Side-chain swaps in a minibinder against acyl carrier protein

The target is acyl carrier protein from Stutzerimonas nitrititolerans.

Target sequence: MAIVTSQEIKNAFLKANVDFDINTLKADVAFREQGVDSLDFATLLLSIEEAFGVSIPDDKMESLQTIDQICSFVVEHTA

Starting binder: NDDEELAEELIELAREIFDAIVKRFKEFKKDIKKLLKKAGLDDEDVDELVDEILFRMILPALSIFRPVRREIRRAARQ

This is the structural model for those sequences.
Amino acid sequence: MAIVTSQEIKNAFLKANVDFDINTLKADVAFREQGVDSLDFATLLLSIEEAFGVSIPDDKMESLQTIDQICSFVVEHTA
Amino acid sequence: NDDEELAEELIELAREIFDAIVKRFKEFKKDIKKLLKKAGLDDEDVDELVDEILFRMILPALSIFRPVRREIRRAARQ
């Protein structure tokens, strides 16, 4: 029954120092397809770890390509 | 307590260092793009290759930052 919404994920991104407008991100579109480069992607994932107290292994980073996938990861790793 | 305050300051410093590395790599990104375009690659190939290079460059910084942050937090709770 635990759910993490895409808006909560975006709120965590607001703390990241990135070069694009967080509000333009679509939750079901891959970050690279909406102009997020690998540097901004790494910065976003750090903000998720800090906001939700989770640890994202290096080998899982490539599988977290959308906000929706991050939501699922956080729910799975905070339950 | 003083240990928790110091840990927070050290983690903030480490994050600032990571952000500075990112900023430097973004400047490097511009230079690599210019060189690849001069070499004749089209814009789509340039963007893809540059991003792959950047991904491989940022992974070591993450591999250092995250364990250091974790150890600082662990030490402060003891």

Every structure and every judgment of binding here comes from a prediction of the interface, and none from measurement.

Round 1. The binder swaps K26L, D51Q, F55L and R69L together rank far worse than the starting design. Originally, binder K26 forms salt bridges with target D19 and D40, binder D51 with target R32, and binder R69 with target E49 and E50, while binder F55 rests on target S38 and E62. The variant cannot be placed reliably on the target. Losing those charge pairs is a likely cause, though no single swap can be blamed.

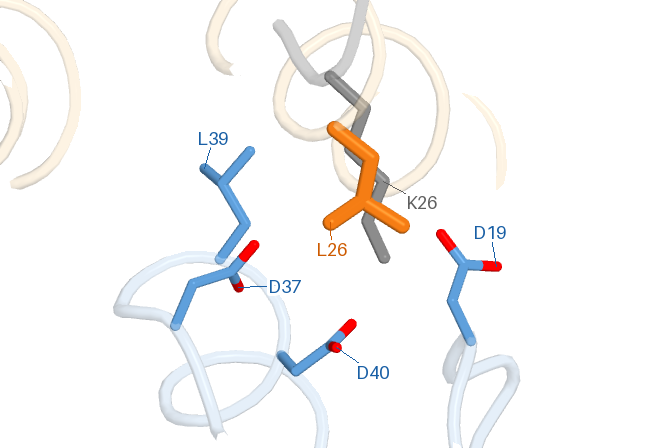
K26L overlaid on the earlier pose, with the old side chain in gray, the new one in orange, and target D19, D37, L39 and D40 in blue. Each close-up shows one of several predicted models, with close polar atoms joined by dashes; a bond that most other predictions lack is treated as absent in the text.

Round 2. With V22T and R66V, predicted binding is weaker than for the start. Binder position 22 only grazes target L39 and T43 in either form. Binder R66 pairs with target E49 and D58 and hydrogen-bonds to the backbone of target I56, whereas valine simply lies against target E49 and S55. A short, neutral side chain probably serves this acidic patch less well.

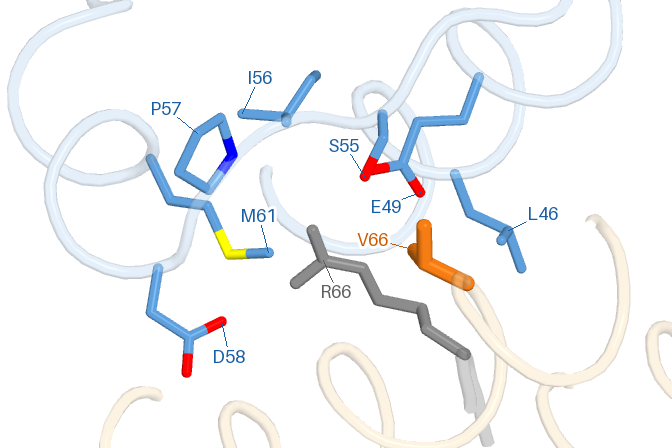
R66V near target L46, E49, S55, I56 and D58.

Round 3. I58R with R66Y comes out far behind the start in the prediction. Binder I58 originally sits against target L39 and A42, a nonpolar spot where a charge is presumably costly, and tyrosine cannot reproduce the salt bridges of binder R66. Both explanations are inferences, since the variant has no dependable bound structure.

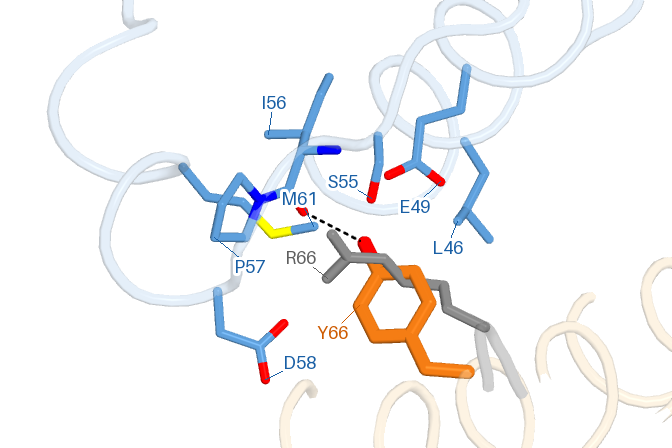
R66Y beside target L46, E49, I56 and D58.

Round 4. The pair L62Q and R69Y ranks worse. Binder L62 touches target A42, L46 and M61; glutamine gives up L46 but adds a hydrogen bond to the A42 backbone. Binder Y69 leans on target L46 in place of arginine's salt bridges to target E49 and E50. The new contacts apparently do not repay those lost, and the start remains the best design so far.

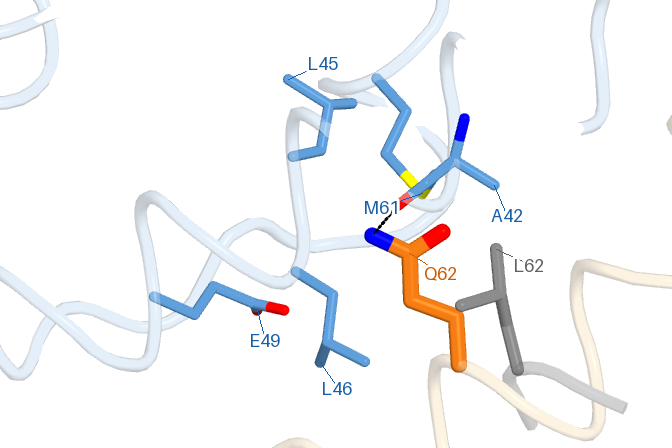
L62Q among target A42, L45, L46, E49 and M61.

Round 5. Combining I58F, S63L, R66V and R69K weakens predicted binding. The swaps remove the groups through which binder S63 and R66 hold target D58, enlarge the side chain facing target L39, and shorten the one reaching target E49 and E50. The modelled placement is too uncertain to show which change matters.

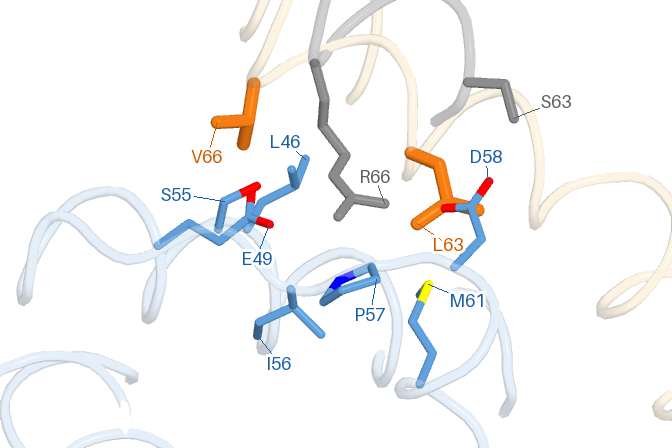
R66V and S63L overlaid on the earlier pose, near target L46, E49 and D58.

Round 6. F18M and D51T leave the design far behind the start in the prediction. Beforehand, the ring of binder F18 lies on target L46, and binder D51 pairs with target R32 and hydrogen-bonds to target S38. No trustworthy complex emerges afterward. Flexible methionine may cover the leucine poorly, or neutral threonine may fail to supply aspartate's polar contacts.

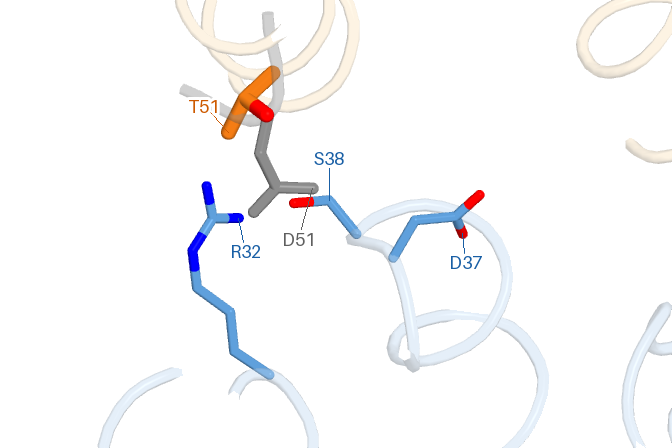
D51T beside target R32, D37 and S38.

Round 7. A binder carrying D19A and F65L ranks worse. Binder D19 loses its hydrogen bond to target N17, and binder position 65 loses its contact with target L46; neither replacement finds a steady partner. Leucine seems to lack the reach of the aromatic ring, and added packing by binder F18 on target A42 and T43 does not make up the difference.

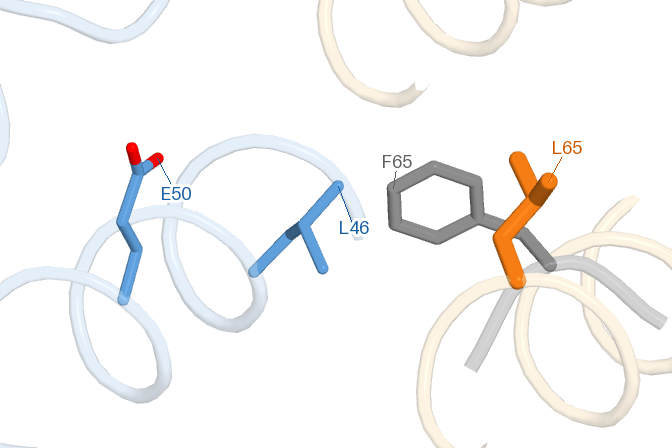
F65L with target L46 and E50.

Round 8. Predicted binding is weaker with V22A and L54F. The local contacts hardly change: binder position 22 still skims target L39 and T43, and binder position 54 still meets target L39. Elsewhere, hydrogen bonds from binder D51 to target S38 and from binder D19 to target N17 disappear. A small shift in seating may be responsible, but the contacts do not tie it to either swap.

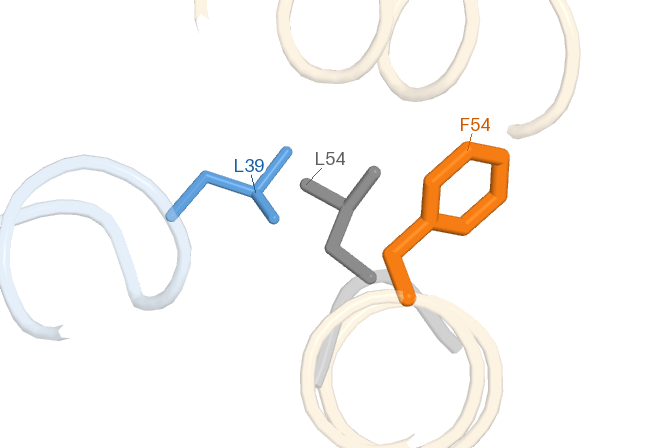
L54F next to target L39.

Round 9. F18Y, K29R, L62R and F65Y together rank better than the start. Binder Y18 and Y65 keep their rings on target L46, and Y65 adds a hydrogen bond to target E50. Binder R29 preserves the salt bridge to target D37. Binder R62 still lies along target L46 and M61, but now also bonds to the backbone of target I56 and takes over the pairing with target D58 from binder R66. The gain plausibly comes from keeping nonpolar packing while adding polar tips that reach the acidic rim, although no swap is tested alone. All four carry forward in the new best design so far.

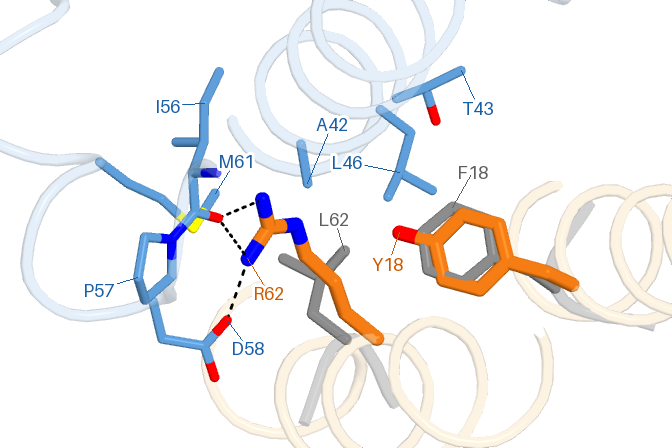
L62R and F18Y near target T43, L46, I56, D58 and M61.

Round 10. Adding D19Y, K26V, L54Y and L59H to the round 9 binder makes predicted binding far weaker. Binder D19 and L59 make only glancing contacts beforehand, and binder L54 rests on target L39. Binder K26 has more to lose, since valine cannot keep its salt bridges to target D19 and D40. That loss is a reasonable suspect, but there is no reliable pose to check it against.

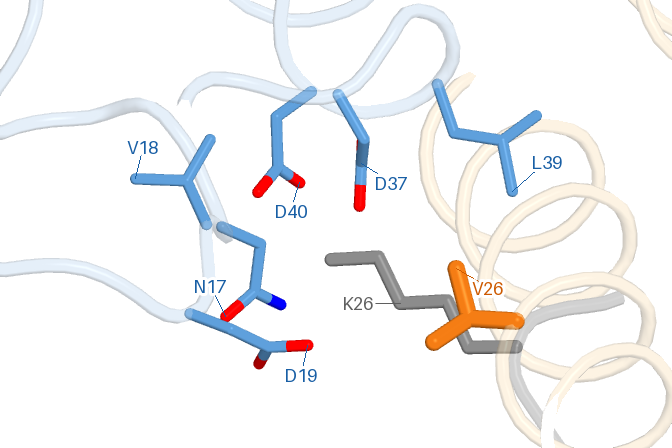
K26V overlaid on the earlier pose, near target D19, D37, L39 and D40.

Round 11. The set Y18K, F25T, L59I and R62M ranks far worse than the best design so far. It removes the rings of binder Y18 and F25 from target L46 and L39, respectively, along with the charge that binder R62 offers target D58. The variant's position on the target is unresolved, perhaps because packing and charge pairing suffer together.

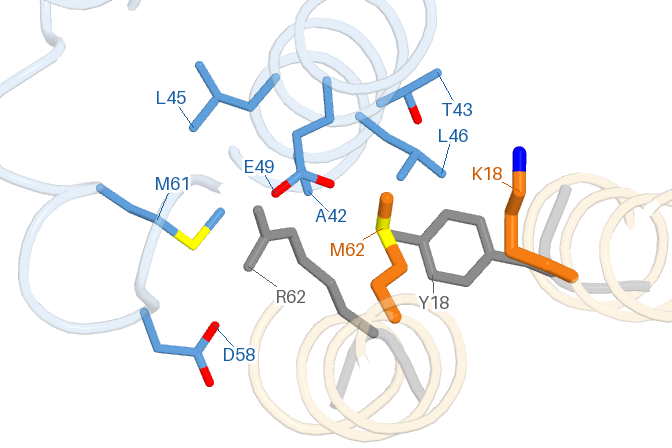
R62M and Y18K around target T43, L46, E49, D58 and M61.

Round 12. R15N, D51T, I58Y and L59R come out far behind in the prediction. In the round 9 design, binder R15 spans target L46, S47 and E50, binder D51 hydrogen-bonds to target S38, and binder I58 meets target L39. The new contacts cannot be read with confidence. Asparagine probably lacks the reach and charge of arginine, and both variants containing D51T have fared badly, though each has other swaps.

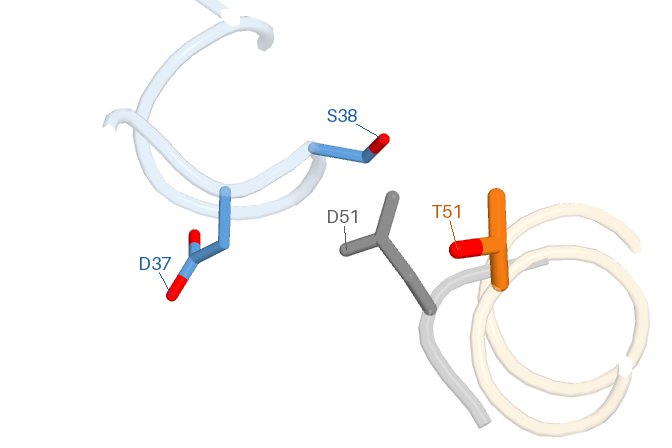
D51T overlaid on the earlier pose, beside target D37 and S38.

Round 13. With D19N and I58K in the binder, predicted binding is far weaker. Binder position 19 stays marginal, but K58 loses isoleucine's contact with target L39 and gains no lasting partner. The hydrogen bond from binder S63 to target D58 also goes. Read alongside round 3, this suggests that binder position 58 needs a nonpolar side chain, however acidic the surrounding target surface is.

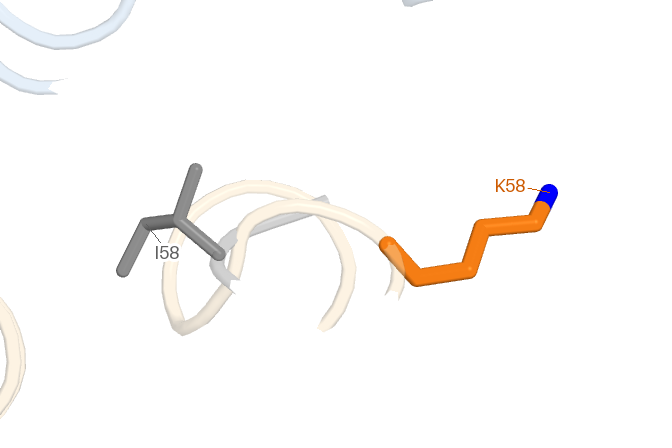
I58K with the old binder overlaid on the new pose and no target residue near enough to draw.

Round 14. Y18N plus S63D ranks far worse, so the round 9 design stays. Asparagine removes the binder ring that covers target L46, and aspartate puts a negative charge where binder S63 hydrogen-bonds to target D58. Without a credible bound model, this round alone cannot separate the two effects.

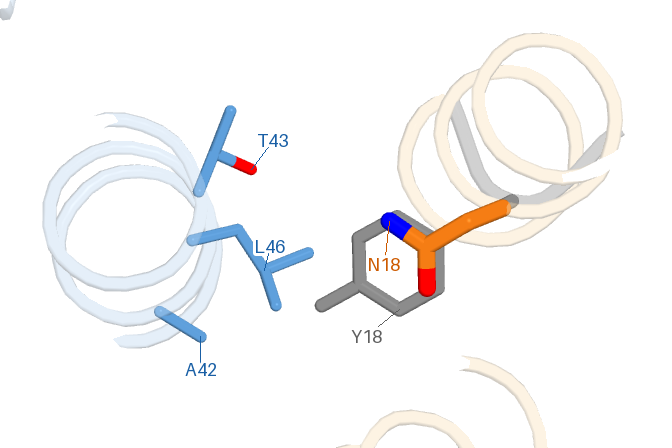
Y18N facing target A42, T43 and L46.

Round 15. L54F plus S63D comes out ahead in the prediction, and both swaps join the best design so far. The contacts at the swapped positions do not explain the gain: binder F54 only brushes target L39, where leucine packs, and binder D63 trades a hydrogen bond for a like charge near target D58. Nearby, binder F55 gains target F41 and binder L59 settles against target D58, so a slight reseating may help. Each swap also appears in a losing pair, which casts suspicion on its partner there, V22A in round 8 and especially Y18N in round 14, made on this same background.

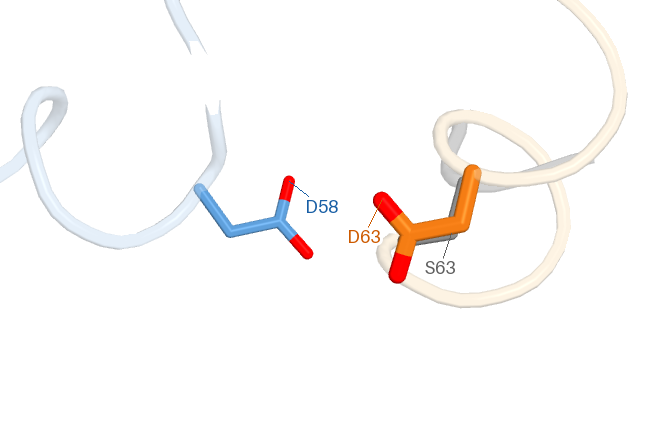
S63D next to target D58.

Round 16. K26E and R62G make predicted binding far weaker than for the round 15 design. Binder K26 pairs with target D19, D37 and D40, a cluster expected to repel glutamate. Glycine erases the packing of binder R62 on target L46 and M61, as well as its salt bridge to target D58. Either change could account for the lack of a well-defined complex.

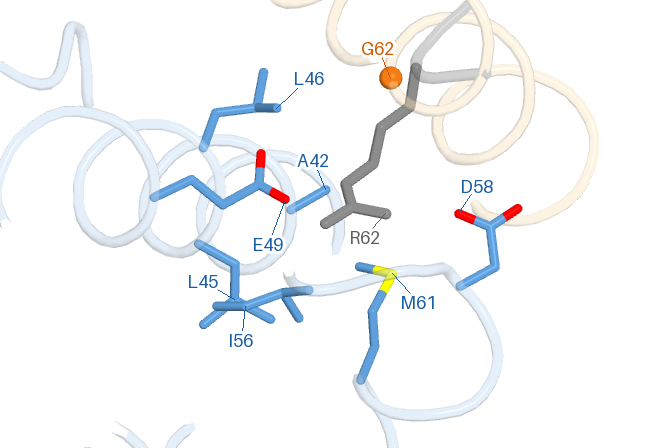
R62G overlaid on the earlier pose, near target L46, I56, D58 and M61.

Round 17. The binder with V22A, V46N, I58L and R66L ranks worse. Binder position 46 has no stable target contact, position 22 stays peripheral, and L58 still reaches target L39. Binder L66 keeps the packing on target L46 and E49 but loses arginine's salt bridge to E49 and hydrogen bond to target S55. Binder R69 also lets go of target E49 and E50, so poorer charge pairing at this end is a likely cause.

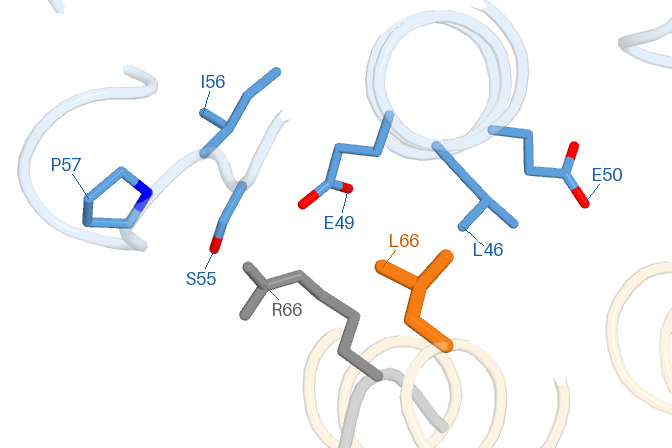
R66L beside target L46, E49, E50 and S55.

Round 18. L13R, V22A, R29K and R66L fall far behind the round 15 design in the prediction. Binder R13 finds no steady partner, A22 remains at the fringe, and K29 keeps the salt bridge to target D37 while adding a hydrogen bond to target S38. Binder positions 66 and 69 again lose their salt bridges to the target's glutamates, which probably contributes. The contacts do not explain why the drop is larger than in round 17.

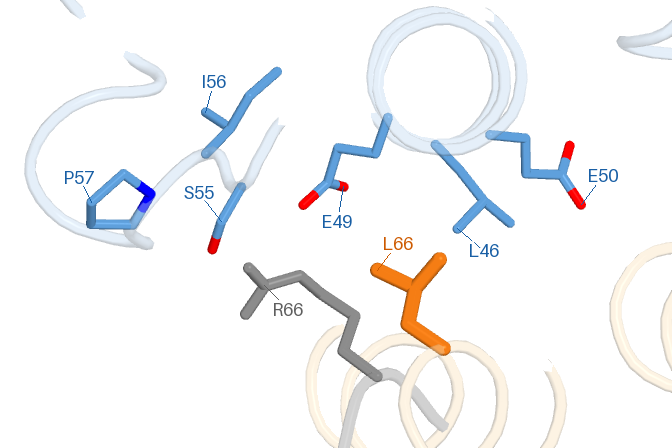
R66L with target L46, E49, E50, S55 and I56.

The best design overall is that of round 15, which carries F18Y, K29R, L54F, L62R, S63D and F65Y. It ranks far better than the start, and its interface is predicted with moderate confidence.

Final binder: NDDEELAEELIELAREIYDAIVKRFKEFRKDIKKLLKKAGLDDEDVDELVDEIFFRMILPARDIYRPVRREIRRAARQ

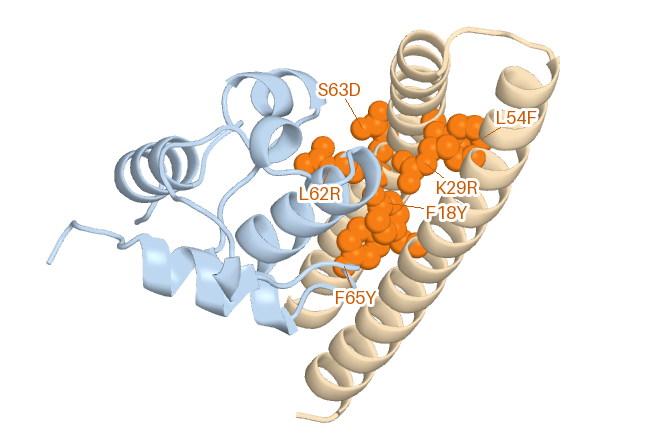
The whole final complex, with the target in pale blue, the binder in pale orange, and side chains that differ from the start as orange spheres.

The predictions favor a binder that covers the target's nonpolar L39, L46 and M61 and meets the surrounding acids with long, positive side chains. For packing, they favor aromatic rings at binder positions 18 and 65 over target L46, with Y65 also reaching target E50. They likewise favor keeping binder F55 near target F41 and M61, and an aliphatic residue such as isoleucine at binder position 58 against target L39.

For polar contacts, the favored arrangement sets binder K26 and R29 against the cluster of target D19, D37 and D40, binder R62 against target D58, and binder R15, R66 and R69 against the pair of target E49 and E50. Arginine appears useful because its stem can pack while its tip pairs with an acid. Binder D51 also looks worth keeping, since every variant replacing it ranks far worse, although it is not among the final design's main contacts.

The predictions disfavor a positive charge at binder position 58, removing or reversing the charge at 26, replacing the arginine at 66 or 69, and losing the ring at 18 or 65. Every round changes several residues at once, so these preferences rest on combinations, and the benefit of binder F54 and D63 may depend on their setting.